Aspartate 1-decarboxylase is a bacterial enzyme that converts aspartate to β-alanine. The site considered here is a loop flanked by strands on one side and a positively charged stretch of helix on the other. A 92-residue minibinder was modelled against it, with its first and third helices forming the interface.

Target sequence: MTFEMLYSKIHRATITDANLNYIGSITIDEDLAKLAKLREGMKVEIVDVNNGERFSTYVILGKKRGEICVNGAAARKVAIGDVVIILAYASMNEDEINAHKPSIVLVDEKNEILEKG

Starting binder: SAEEKEMEFMEELDEILFEAYMDAKNNGTEGLLELAQAAIDRIAPAFRRLFGAPWKVKLSEFAGVDPNDPLAVANAISKRTIQFYEEWRAAQ

Each step made one or two swaps in the best design so far and was compared with it. All structures and binding outcomes here were predicted by computation, not measured.

## Step 1: positions 15 and 71

Glu15Asn with Leu71Lys made predicted affinity far lower. Leu71, on binder helix 3, had rested against the target's Tyr22 and Ile23, while Glu15 only grazed target Tyr58. The variant had no reliable bound model. A charge beside that nonpolar patch may be costly, though either swap could be responsible.

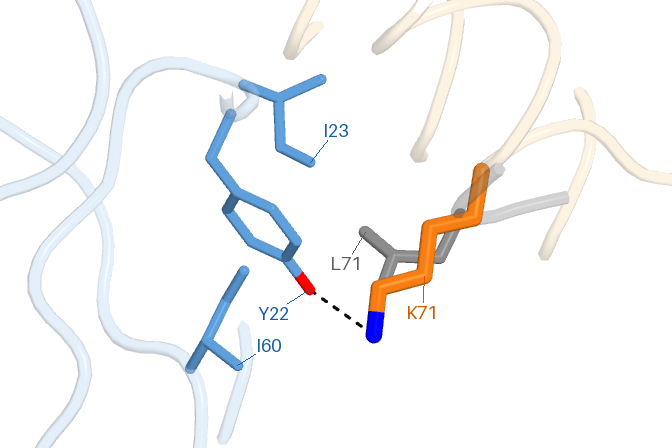
Leu71Lys near target Tyr22, Ile23 and Ile60, with the old side chain gray, the new one orange and target residues blue. In every panel, a dashed line is a polar contact in that particular model; the discussion ignores those that don't recur across predictions.

## Step 2: position 10

Met10Leu was predicted to improve binding and was carried forward. Both side chains sat against target Ala73, but nearby on helix 1, Met7 now reached Ala73 too, Asp14 hydrogen-bonded to its backbone, and Glu11 formed a salt bridge with target Lys77. Leucine may have seated this helix better, although helix 3 lost a few contacts.

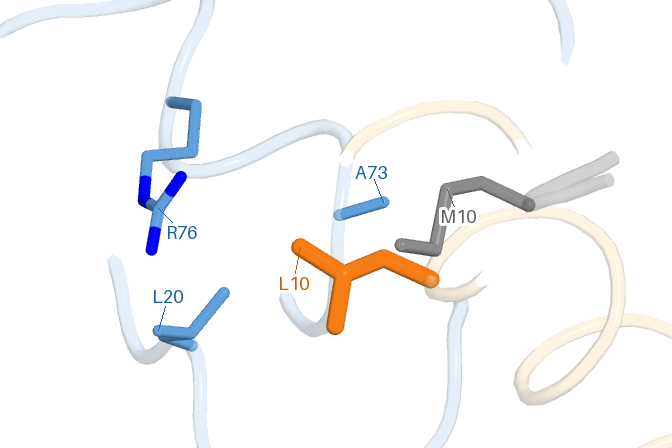
Met10Leu beside target Leu20, Ala73 and Arg76.

## Step 3: positions 74 and 86

With Ala74Arg and Glu86Tyr, predicted affinity fell sharply. On helix 3, Ala74 had touched target Ile23, and Glu86 had only brushed target Leu20. No dependable complex emerged, so a poor fit of charged arginine against Ile23 is only a guess.

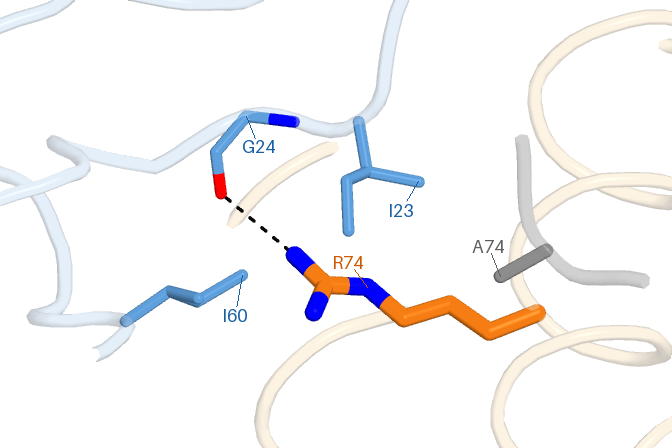
Ala74Arg near target Ile23, Gly24 and Ile60.

## Step 4: positions 7 and 18

Met7Trp and Phe18Arg were predicted to impair binding severely. Met7 had met target Ala73, and Phe18, further along helix 1, had nestled among the target's Ile23, Gly41, Tyr58 and Ile60. Arginine probably suits that largely hydrophobic surface badly, but there was no trustworthy bound structure to check.

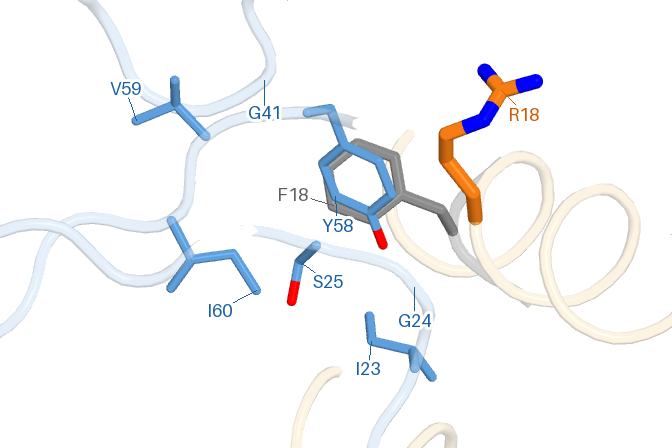
Phe18Arg among target Ile23, Gly41, Tyr58 and Ile60.

## Step 5: positions 78 and 79

Ser78Ala with Lys79Arg left predicted affinity about the same, and neither was kept. Alanine gave up serine's hydrogen bond to the backbone of target Asn21, while arginine lay against Asn21 as lysine had. That hydrogen bond seemed dispensable in this pairing.

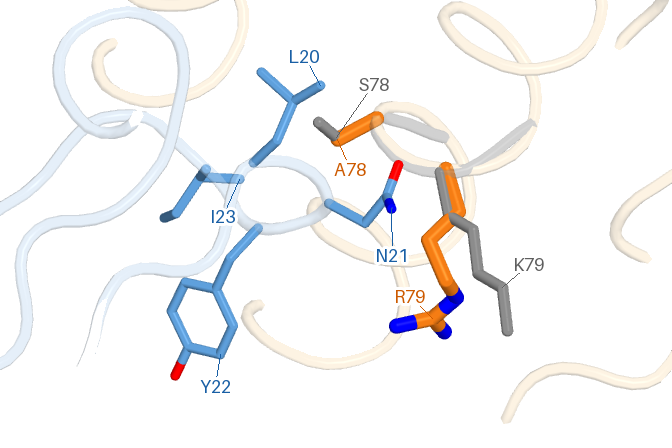
Ser78Ala and Lys79Arg along target Leu20 to Ile23.

## Step 6: position 11

Glu11Ile lowered predicted affinity. The binder's glutamate had paired with target Lys77, whereas isoleucine merely skimmed target Ala73. So slight a nonpolar contact apparently could not replace a salt bridge.

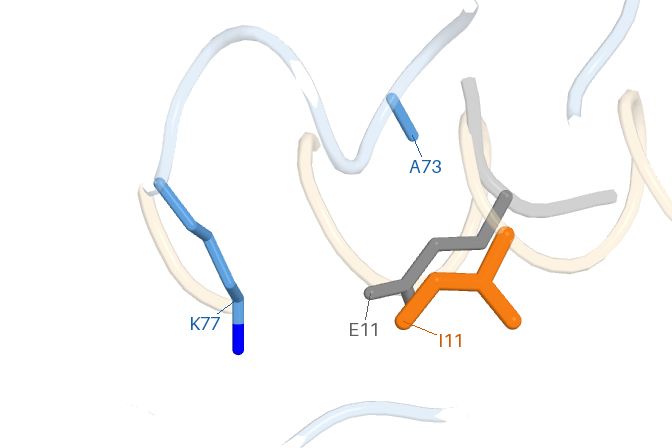
Glu11Ile near target Ala73 and Lys77.

## Step 7: positions 6 and 11

Together, Glu6Asn and Glu11Arg were predicted to impair binding. The glutamates had formed salt bridges with target Arg76 and Lys77, respectively, and neither replacement held a lasting contact. This positive patch appears to favor acidic partners on helix 1.

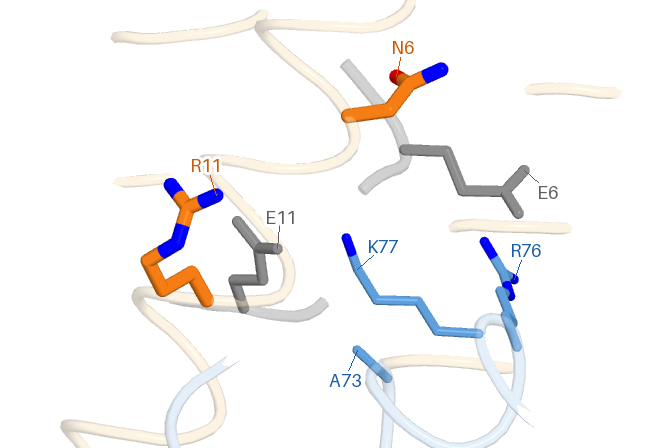
Glu6Asn and Glu11Arg near target Ala73, Arg76 and Lys77.

## Step 8: positions 14 and 21

Asp14Ser plus Tyr21Gly gave far lower predicted affinity, and the binder could not be placed reliably. Asp14 had hydrogen-bonded to the target backbone at Gly24 and Ala73, while Tyr21 had covered target Ile23 and bonded to target Glu40. Serine may be too short to bridge that gap, and glycine both removes the ring and tends to destabilize helices.

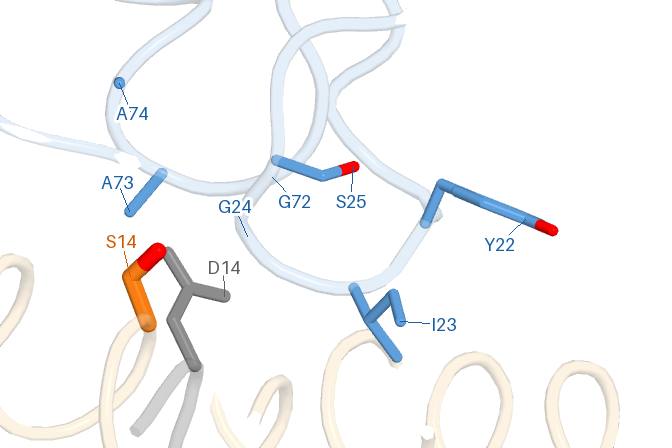
Asp14Ser near target Gly24, Gly72 and Ala73.

## Step 9: positions 15 and 78

After Glu15Met and Ser78Lys, predicted affinity was lower. Methionine lost glutamate's hydrogen bond and packing with target Tyr58. Lysine bonded to the target backbone at Leu20 and Tyr22 instead of Asn21, but binder Lys79 and Ile82 lost their packing against that loop. The new bonds seemingly did not cover the losses.

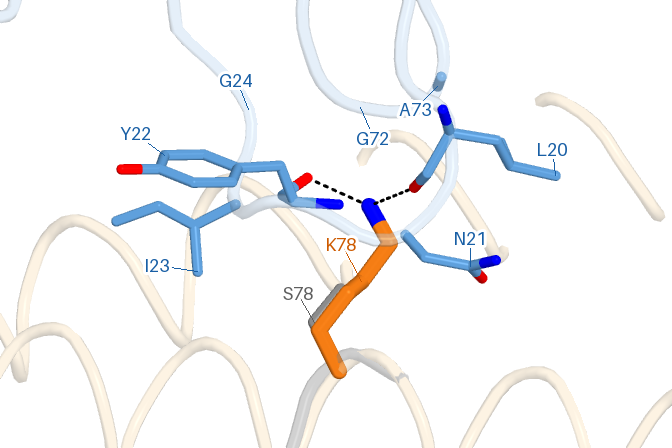
Ser78Lys beside target Leu20, Asn21 and Tyr22.

## Step 10: positions 18 and 25

Phe18Ile and Lys25Ala were predicted to weaken binding. Of phenylalanine's four target partners, isoleucine kept only Tyr58, while alanine lost just a faint contact with target Glu40. This suggests that position 18 needs a ring's breadth as well as hydrophobicity, though the swaps were not separated.

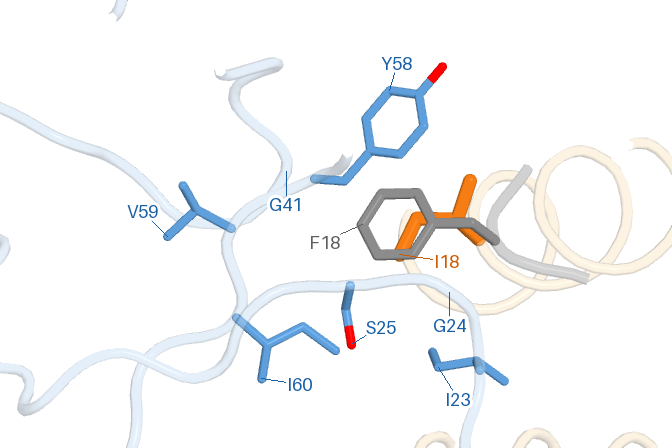
Phe18Ile among target Ile23, Gly41, Tyr58 and Ile60.

## Step 11: positions 15 and 82

Shortening two side chains, through Glu15Asp and Ile82Val, lowered predicted affinity. Aspartate still hydrogen-bonded to target Tyr58 but no longer packed against it, and valine fell short of target Leu20. Lost packing at either place could explain the result.

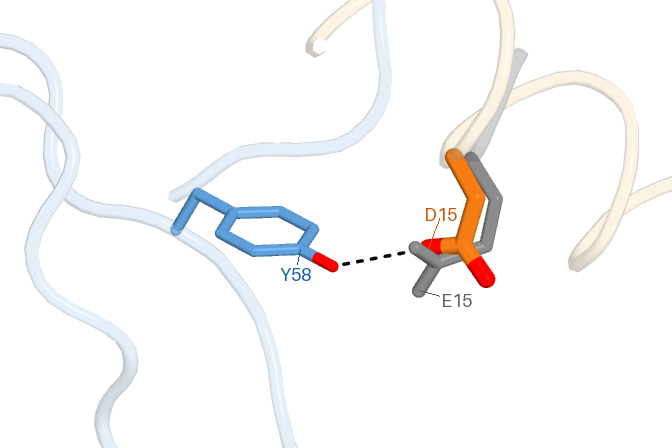
Glu15Asp beside target Tyr58.

## Step 12: positions 6 and 82

Glu6Arg with Ile82Val was predicted to impair binding greatly. The salt bridge to target Arg76 became a close encounter between positive charges, and binder Glu11 lost its bridge to target Lys77. Valine only grazed target Leu20 and Asn21. Since the previous step shared the valine and suffered less, repulsion plausibly added to the damage.

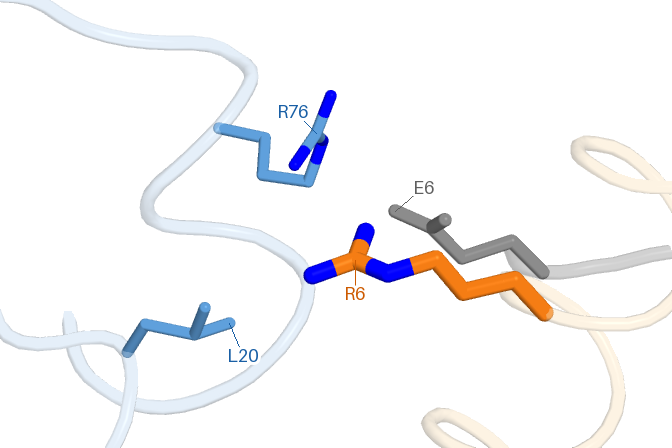
Glu6Arg near target Leu20 and Arg76.

## Step 13: positions 15 and 71

Glu15Val and Leu71Phe sent predicted affinity far lower, leaving no credible bound arrangement. Valine cannot make glutamate's side-chain hydrogen bond to target Tyr58 and is a weaker helix former. Phenylalanine may have crowded target Ile23 where leucine had fitted.

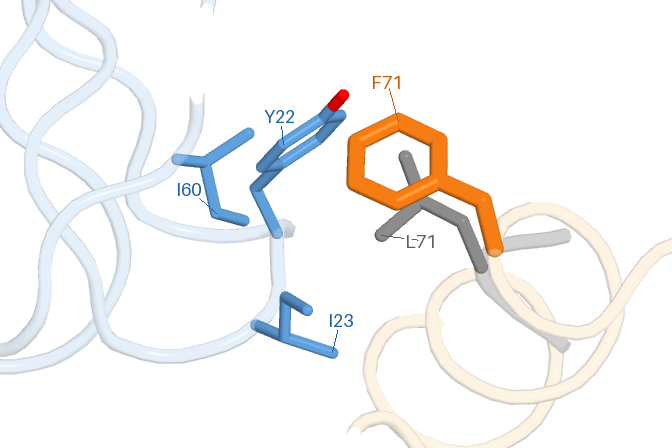
Leu71Phe near target Tyr22, Ile23 and Ile60.

## Step 14: positions 74 and 82

Ala74Met with Ile82Val gave higher predicted affinity, and both joined Met10Leu in the best design so far. Methionine only lightly touched target Ile23, where alanine had packed, and valine this time held target Leu20. Those contacts explain little. Helix 3 may instead have settled better along the loop, as Ser78 gained packing with target Tyr22 and Ile23, and Lys79 formed a backbone-to-backbone hydrogen bond with target Asn21.

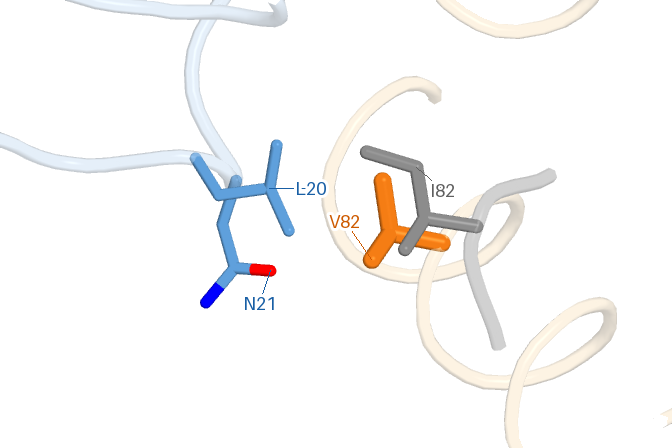
Ile82Val beside target Leu20 and Asn21.

## Step 15: positions 18 and 21

Phe18Arg and Tyr21Phe caused a large drop in predicted affinity. Arginine retained only Tyr58 from the target patch that Phe18 had covered. Phenylalanine at 21 stayed on target Ile23 but lost Ile60 and, lacking a hydroxyl, the hydrogen bond to Glu40. Both losses probably mattered.

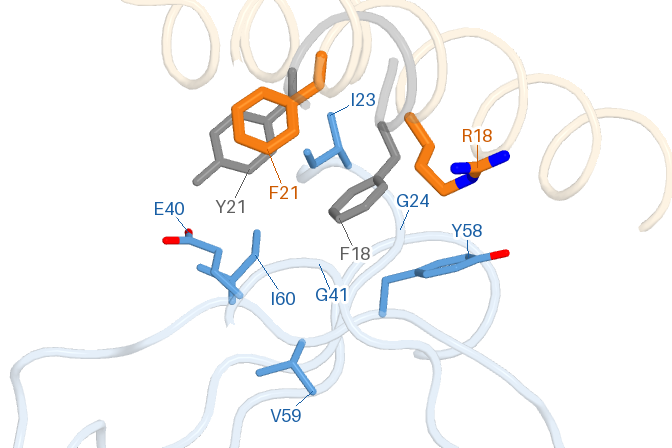
Phe18Arg and Tyr21Phe near target Ile23, Glu40, Tyr58 and Ile60.

## Step 16: position 79

Lys79Thr alone was predicted to impair binding severely. Threonine still touched target Asn21 and bonded to its backbone, but the backbone-to-backbone bond disappeared, as did binder Ser78's packing with target Tyr22 and Ile23. The β-branched residue may have disturbed helix 3, though the contacts hardly explain so large a drop.

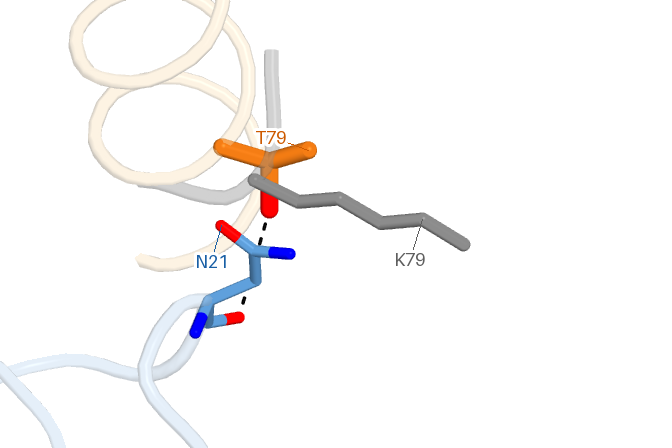
Lys79Thr beside target Asn21.

## Step 17: positions 21 and 22

For Tyr21Phe with Met22Gln, predicted affinity was lower. Position 21 again lost its hold on target Glu40 and Ile60, and polar glutamine scarcely reached target Gly41, where methionine had rested. The tyrosine hydroxyl looks useful, although it was never removed on its own.

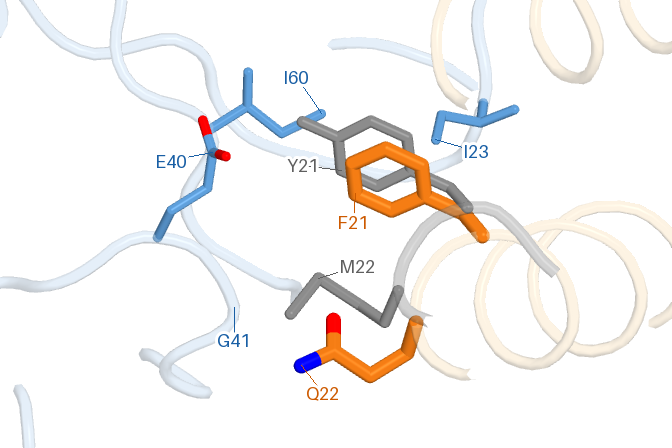
Tyr21Phe and Met22Gln near target Ile23, Glu40, Gly41 and Ile60.

## Step 18: positions 14 and 79

Asp14Tyr and Lys79Met were predicted to impair binding heavily, and no convincing complex formed. Asp14 had tucked against target Gly24 and Gly72, bonding to the backbone in a space probably too tight for tyrosine. Replacing Lys79, the partner of target Asn21, may also have contributed.

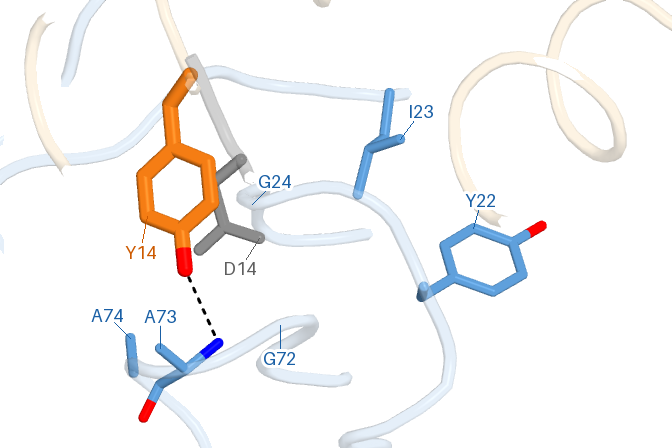
Asp14Tyr near target Gly24, Gly72 and Ala73.

## Step 19: positions 13 and 25

Leu13Lys and Lys25Tyr were predicted to improve binding, and both were kept. Leucine had made no stable target contact, whereas lysine brushed target Leu20, Tyr22 and Gly72. Tyrosine took over the packing against target Glu40, perhaps offering a broader surface, and binder Ser78 gained a hydrogen bond to the backbone of target Tyr22. Neither swap can be credited alone.

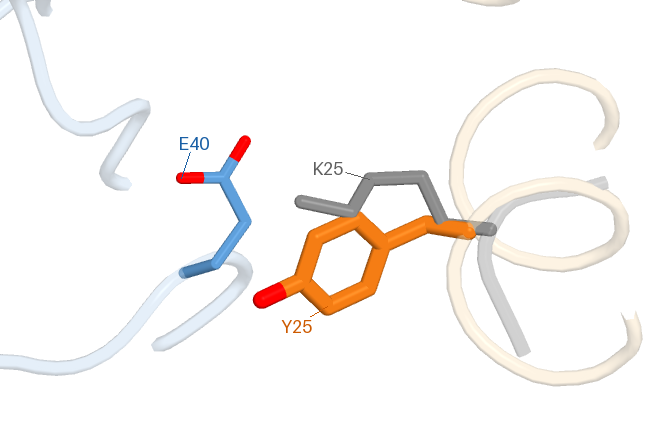
Lys25Tyr beside target Glu40.

## What this target wants

The best design overall carried Met10Leu, Leu13Lys, Lys25Tyr, Ala74Met and Ile82Val. Its predicted affinity was far higher than the starting binder's, and its interface was modelled with confidence.

Final binder: SAEEKEMEFLEEKDEILFEAYMDAYNNGTEGLLELAQAAIDRIAPAFRRLFGAPWKVKLSEFAGVDPNDPLAVMNAISKRTVQFYEEWRAAQ

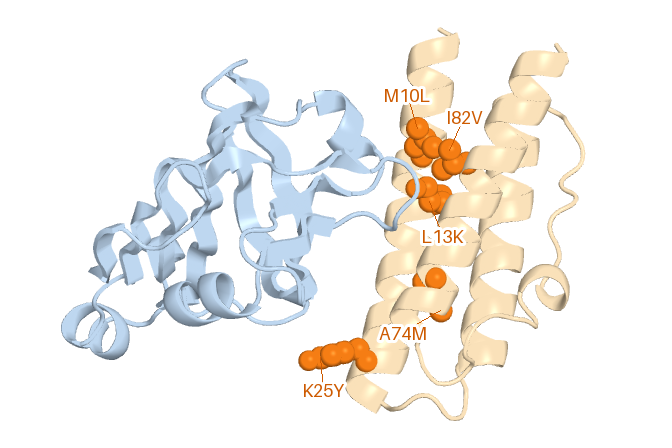
The final complex, with the target pale blue, the binder pale orange and side chains that differ from the start as orange spheres.

The predictions favor a binder that surrounds target Ile23 with nonpolar side chains, here Leu17, Phe18, Tyr21, Leu71 and Met74. On helix 1, they favor a broad ring at 18, a tyrosine at 21 that can bond to target Glu40, a compact aspartate at 14 for the target backbone, and leucine at 10 against target Ala73. Acidic residues at 6 and 11 suit target Arg76 and Lys77, although only the Arg76 bridge persisted in the final model. On helix 3, Asn75, Ser78 and Lys79 hydrogen-bond to the backbone of the target loop.

The predictions argue against positive charge at binder positions 6, 11, 18, 71 and 74, extra bulk at 14 or 71, threonine at 79, and replacing Glu15. Most of those warnings come from paired swaps, so they are less certain than the single-swap results at 10, 11 and 79.